# Substitutions in a nanobody against a DUF5655 protein

The target is a DUF5655 domain-containing protein from Bacteroidota. The site is a face of β-strands with neighbouring loops, where exposed phenylalanines and a leucine lie among lysines and acidic side chains.

Target sequence: MPWTCPKCKRPFKHKHQAHSCVTVTVDSHFDGKNIEVRKTYDALMKRIKKFGAFNISPAIGSIMVTREGTFLAIKAKREWLDIEFLLNRELNDFRIHKTFWATKSRCAHFIRLETPDDVDDQLLLWLKESYHTYQSPQTENRKP

The binder is a 112-residue nanobody with this starting sequence: EVQLVESGGGLVQAGGSLRLSCVASGIILRSNILAWYRQPPGNERDWVATIYFDLTDYADSVKGRFTVSRDNAKNTLYLQMNSLEPEDTATYYCWDFYEEIWGQGTLVTVSS

Structure prediction before any mutation:
Amino acid sequence: MPWTCPKCKRPFKHKHQAHSCVTVTVDSHFDGKNIEVRKTYDALMKRIKKFGAFNISPAIGSIMVTREGTFLAIKAKREWLDIEFLLNRELNDFRIHKTFWATKSRCAHFIRLETPDDVDDQLLLWLKESYHTYQSPQTENRKP
Amino acid sequence: EVQLVESGGGLVQAGGSLRLSCVASGIILRSNILAWYRQPPGNERDWVATIYFDLTDYADSVKGRFTVSRDNAKNTLYLQMNSLEPEDTATYYCWDFYEEIWGQGTLVTVSS
């Protein structure tokens, strides 16, 4: 039956199963990274707290910010913060590094943030749109 | 360096089921967008399914029979394949959008 590693808290099929035993917290995502990356994250979190309620879930590959689903995911790199968010449209803006249509109606957008100053009003408008767009299936059932 | 490894392929009778897995190696910075593709013998690689957070989408040919899922704690991608048909015979690949890498593939053969 399943075994949960007492160190990393991950479940596995077999007791003492070999694995990459990594403890995952928000803080651990910033280990070994330029201090500006953490400052940028802190600035971002401070600004989006004003949108309303959400949860922060650090996963092994990213920090997920969820309301009823994930509206923002954050990856700390050595020298910058990569973020991704969903809209029901594709933005045409120089800040957008990549886009990907995850479904017919939902487009993922990727932005690189290097300093706290990159957390600006335009970004917050897009993230607020994502916060309200990435909503429960009940809301999705009411198509225009 | 990130590597993707698929497993779970094999020979199965029509109407049967298989569950494919795709795991990442190493210390991980990973895309939240993951996908399954398949390449039938002598053909091009075709999209099968995509998962992004809690959103999923499927090729029409597999809707209702295949289910993509992931274990967020392990960044492991799964493909549950039910009601398999001979036309599902292919090498199945996982794809990580952010790193733009493929796994090595796992062969699924569905016999009548």

All structures and binding effects here are computed, and none is measured. Residues are numbered sequentially along each chain, without an antibody numbering scheme. Each round makes a substitution in the incumbent, the best design so far.

## 1. Isoleucine 33 to valine

In CDR1, changing isoleucine 33 to valine leaves predicted binding about unchanged. Ile33 rests on the target's Phe100 and Phe110, while the shorter valine reaches only Phe100. The Phe110 contact therefore seems dispensable from this position. The starting design remains the incumbent.

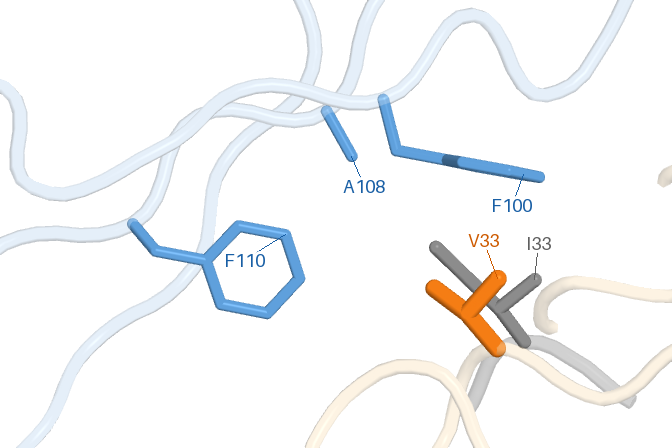
Isoleucine 33 (gray) to valine (orange), with target Phe100, Ala108 and Phe110 in blue. Only one of the repeated predictions is pictured each time, with dashes for its possible hydrogen bonds; the text counts only contacts that most of the models share.

## 2. Arginine 30 to serine

The CDR1 substitution of arginine 30 to serine is predicted to be harmless, with no real gain. The pose shifts, but both residues hydrogen-bond to target Lys75 through their backbone, which suggests that the arginine side chain adds little. Arg30 stays.

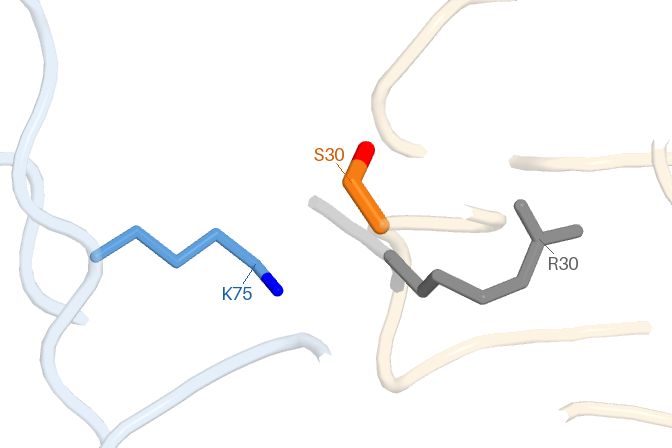
Arginine 30 to serine, beside target Lys75.

## 3. Isoleucine 33 to tryptophan

Changing isoleucine 33 to tryptophan reduces predicted binding. Where isoleucine lies against target Phe100 and Phe110, tryptophan leaves the nanobody without a reliable placement. Since valine is tolerated, the bulky indole probably exceeds the available space. Ile33 is retained.

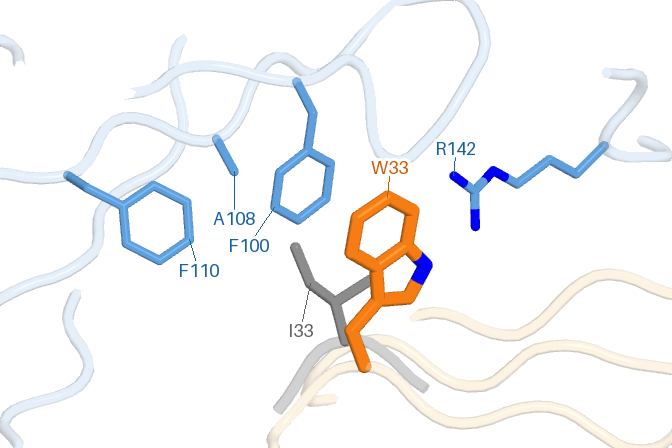
Isoleucine 33 to tryptophan, with target Phe100, Ala108, Phe110 and Arg142.

## 4. Asparagine 32 to histidine

With asparagine 32 changed to histidine in CDR1, the nanobody is less likely to bind, by the model. Asn32 hydrogen-bonds to target Ser62 and Glu84, whereas the variant's binding geometry is uncertain. A larger imidazole may be unable to reproduce the amide's bonds, and the substitution is dropped.

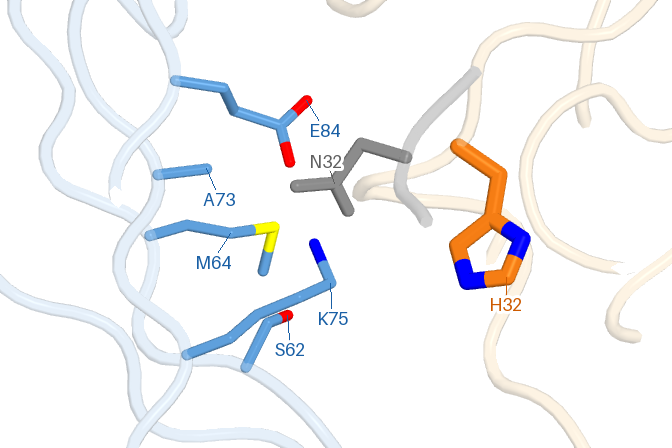
Asparagine 32 to histidine, near target Ser62, Lys75 and Glu84.

## 5. Phenylalanine 53 to methionine

In CDR2, phenylalanine 53 to methionine is predicted to be harmful. The ring sits against target Thr70, Ala73 and Leu86, and with methionine no convincing complex emerges. Both side chains are hydrophobic, so the ring's flat, rigid shape may be what matters. The incumbent stands.

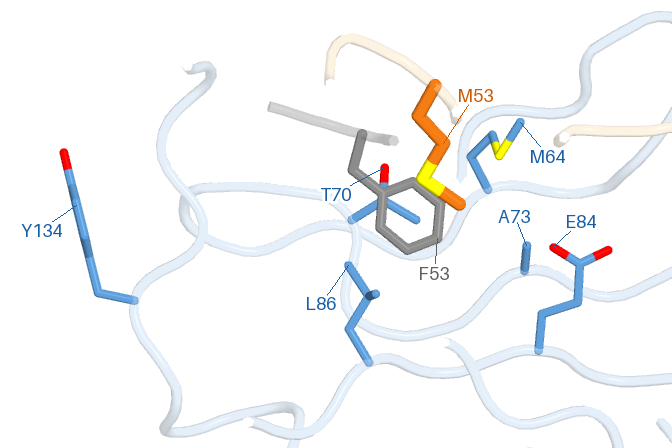
Phenylalanine 53 to methionine, among target Met64, Thr70, Ala73 and Leu86.

## 6. Tyrosine 52 to lysine

Changing tyrosine 52 to lysine in CDR2 sharply reduces predicted binding. Tyr52 hydrogen-bonds to target Glu84 and covers Leu86, Ala102 and Ala108. The lysine variant cannot be placed with confidence. Although lysine could in principle pair with Glu84, putting a charge over this nonpolar patch probably costs more than it returns. Tyr52 stays.

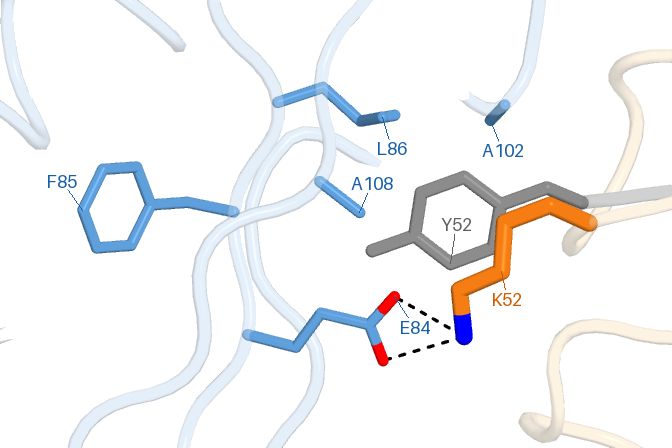
Tyrosine 52 to lysine, with target Glu84, Leu86, Ala102 and Ala108.

## 7. Arginine 30 to aspartate

Back in CDR1, arginine 30 to aspartate is predicted to be helpful. The pose shifts, and the backbone bond to target Lys75 gives way to hydrogen bonds with the backbone of target Ile60 and Gly61. A short carboxylate suits a loop's backbone NH groups, which may explain a gain that serine does not offer.

Elsewhere, binder Ser31 now bonds to target Ser62, and binder Asp57 to the backbone of target Lys104. The nanobody's Asn32 lets go of target Ser62 and Glu84. The Asp30 design becomes the incumbent.

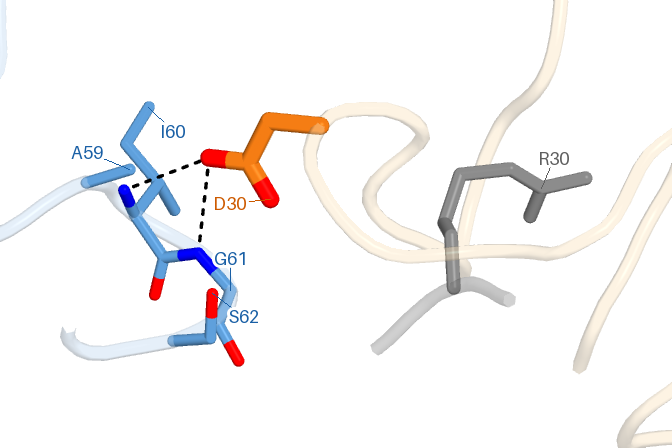
Arginine 30 to aspartate beside target Ala59, Ile60, Gly61 and Ser62, with the old binder overlaid on the new pose.

## 8. Tyrosine 98 to phenylalanine

When tyrosine 98 is changed to phenylalanine in CDR3, predicted binding is reduced. In the incumbent, Tyr98 hydrogen-bonds to target Lys75 and Glu84 and leans on Lys75 and Phe110. Phenylalanine only grazes Lys75 and Asp82, so the hydroxyl appears to seat the ring among these charged residues. Binder Asn32 gains a bond to Lys75, but binder Asp57 loses its hold on target Lys104. Tyr98 is kept.

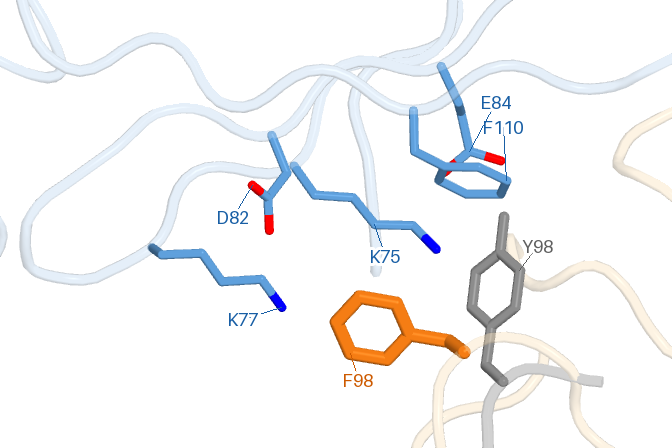
Tyrosine 98 to phenylalanine, with target Lys75, Asp82, Glu84 and Phe110.

## 9. Tryptophan 95 to glutamate

The CDR3 substitution of tryptophan 95 to glutamate makes the design far less likely to bind, by the model. Neither residue touches the target consistently, so direct contacts do not explain this. Binder Phe97 does come away from target Phe110, hinting that Trp95 supports the loop's shape. The incumbent is unchanged.

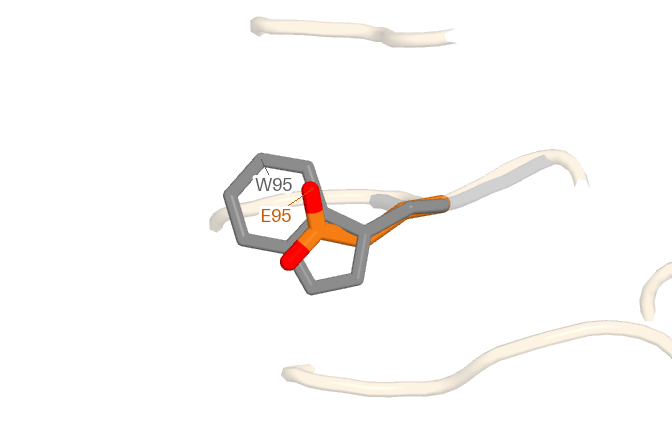
Tryptophan 95 to glutamate, with the old binder overlaid on the new pose and no target residue near enough to draw.

## 10. Aspartate 54 to glutamate

Changing aspartate 54 to glutamate in CDR2 improves predicted binding. Asp54 has no lasting target contact in the incumbent, while Glu54 lies against target Gly69 and hydrogen-bonds to the backbone and side chain of Thr70. The charge is the same, so extra reach is the likely cause. Binder Ser31 also gains contacts with target Gly61 and the Ser62 backbone, as binder Ile28 leaves Gly61. Glu54 joins Asp30 in the incumbent.

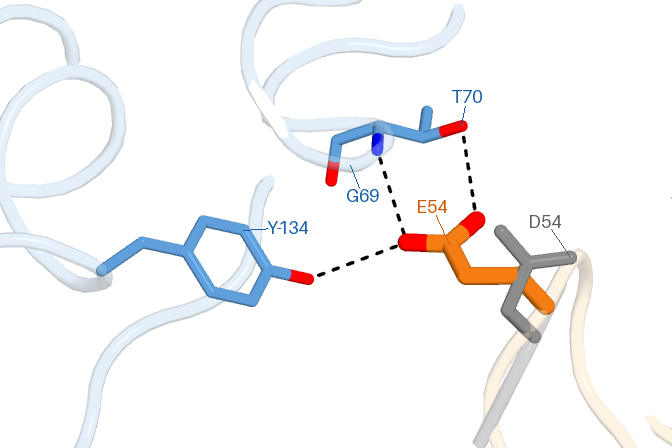
Aspartate 54 to glutamate, near target Gly69, Thr70 and Tyr134.

## 11. Aspartate 57 to tyrosine

Also in CDR2, aspartate 57 to tyrosine is predicted to be very harmful. Asp57 touches target Thr103 and holds Lys104 through a salt bridge and a hydrogen bond to its backbone. The variant has no dependable bound arrangement, plausibly because a large neutral ring cannot replace that compact charge pair. Asp57 remains.

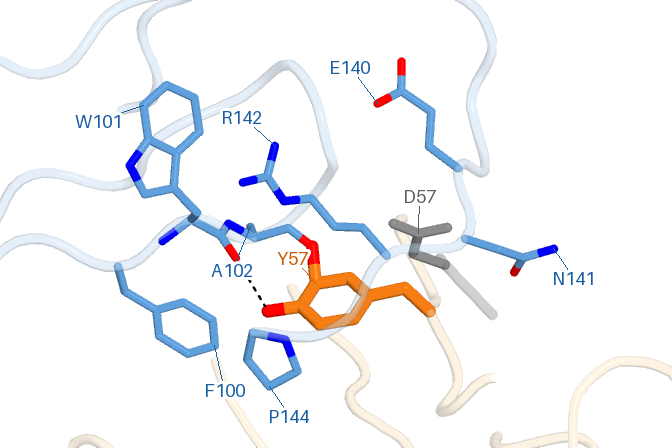
Aspartate 57 to tyrosine, with target Phe100, Trp101, Ala102 and Asn141.

## 12. Threonine 50 to methionine

With threonine 50 changed to methionine in CDR2, predicted binding falls steeply. Both residues contact target Ala102, and the only loss is between binder Ser31 and target Gly61. These contacts hardly account for so large an effect, though the longer side chain may crowd the interface. The substitution is discarded.

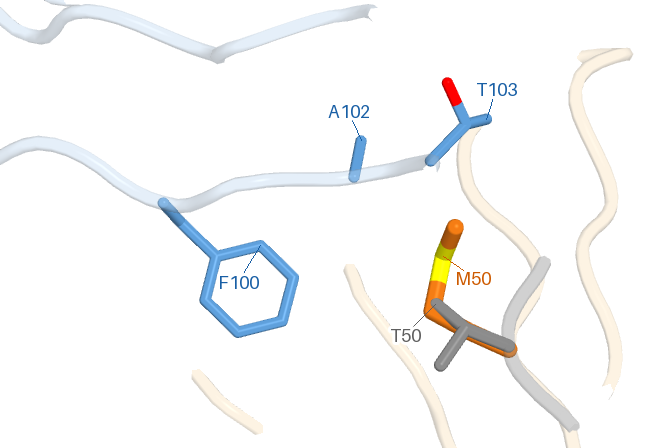
Threonine 50 to methionine, facing target Phe100, Ala102 and Thr103.

## 13. Phenylalanine 97 to valine

In CDR3, phenylalanine 97 to valine makes the nanobody more likely to bind, by the model. Phe97 lies against target Lys98, Phe100 and Phe110. Valine keeps both aromatic partners, and its backbone hydrogen-bonds to Lys98.

The pose shifts: binder Ile28 returns to target Gly61, and binder Asn32 and Tyr98 bond to target Lys75 and Asp82, respectively. Binder Ser31 loses target Gly61 and Lys75, and binder Tyr52 loses target Ala102. A smaller hydrophobic residue may let the loop settle more closely. Val97 is carried forward.

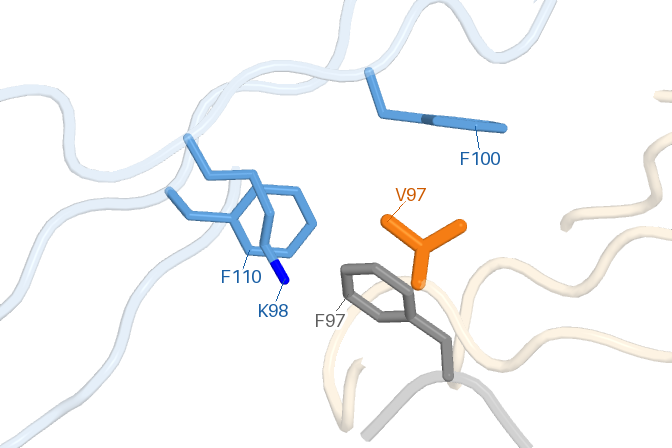
Phenylalanine 97 to valine, with target Lys98, Phe100 and Phe110.

## 14. Tyrosine 58 to serine

The CDR2 substitution of tyrosine 58 to serine leaves predicted binding essentially unchanged. Tyr58 merely brushes target Glu140 and Asn141, while serine bonds through its backbone to target Lys104. Neither interaction seems decisive, and the incumbent keeps Tyr58.

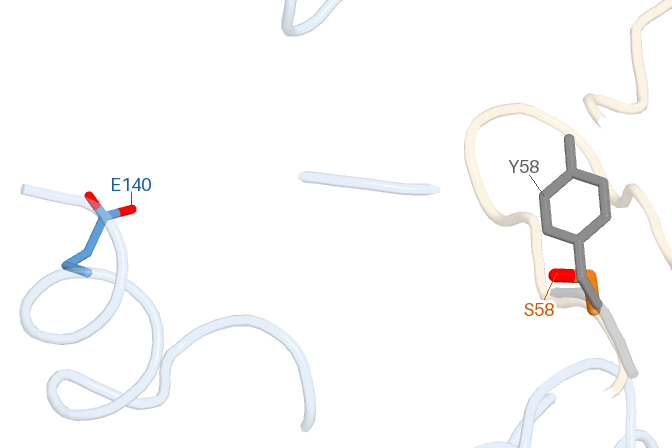
Tyrosine 58 to serine, near target Glu140.

## 15. Valine 97 to glutamate

Changing valine 97 to glutamate is predicted to be strongly harmful. Glutamate forms a salt bridge with target Lys98 and still touches Phe100, but lacks valine's backbone bond and Phe110 contact. In the shifted pose, binder Tyr98 loses its packing against target Asp82 and Phe110 and its backbone bond to Lys98, although binder Tyr52 and Phe53 gain some packing. A charge beside the aromatic patch apparently unseats CDR3, so Val97 stays.

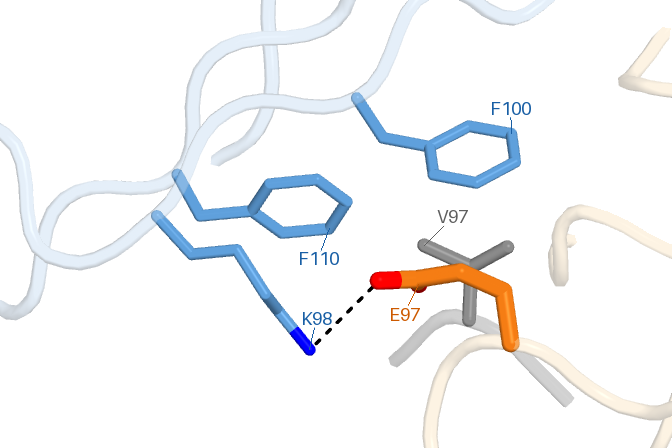
Valine 97 to glutamate, with target Lys98, Phe100 and Phe110.

## The resulting design

The best design carries arginine 30 to aspartate, aspartate 54 to glutamate and phenylalanine 97 to valine. Its predicted binding is much improved over the start, and its interface is modelled with confidence.

Final sequence: EVQLVESGGGLVQAGGSLRLSCVASGIILDSNILAWYRQPPGNERDWVATIYFELTDYADSVKGRFTVSRDNAKNTLYLQMNSLEPEDTATYYCWDVYEEIWGQGTLVTVSS

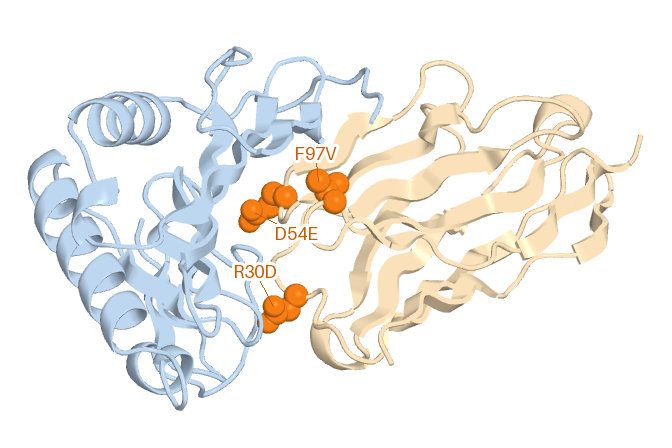
The final complex, with the target in pale blue, the binder in pale orange and the substituted side chains as orange spheres.

## What this target wants

At the centre, the predictions favor modest hydrophobic side chains, the binder's Ile33 and Val97, over the patch formed by target Phe100 and Phe110. Nearby they favor a small Thr50 and aromatic rings at binder positions 52 and 53, which end up on target Leu86 and Met64. Binder Tyr98 does better with its hydroxyl, which finally bonds to target Asp82.

Around the edge, they favor acidic binder residues that can reach target backbone: Asp30 at Ile60 and Gly61, and Asp57 at Lys104. Glutamate is preferred to aspartate at binder position 54, although its contacts do not persist in the final interface. Binder Glu100 pairs with target Lys98 but is untested.

The predictions disfavor tryptophan at binder position 33, histidine at 32, methionine at 50, and replacing Trp95 with an acid. They also weigh against putting charges on the nonpolar patches, as at positions 52 and 97, even when an opposite charge lies close by.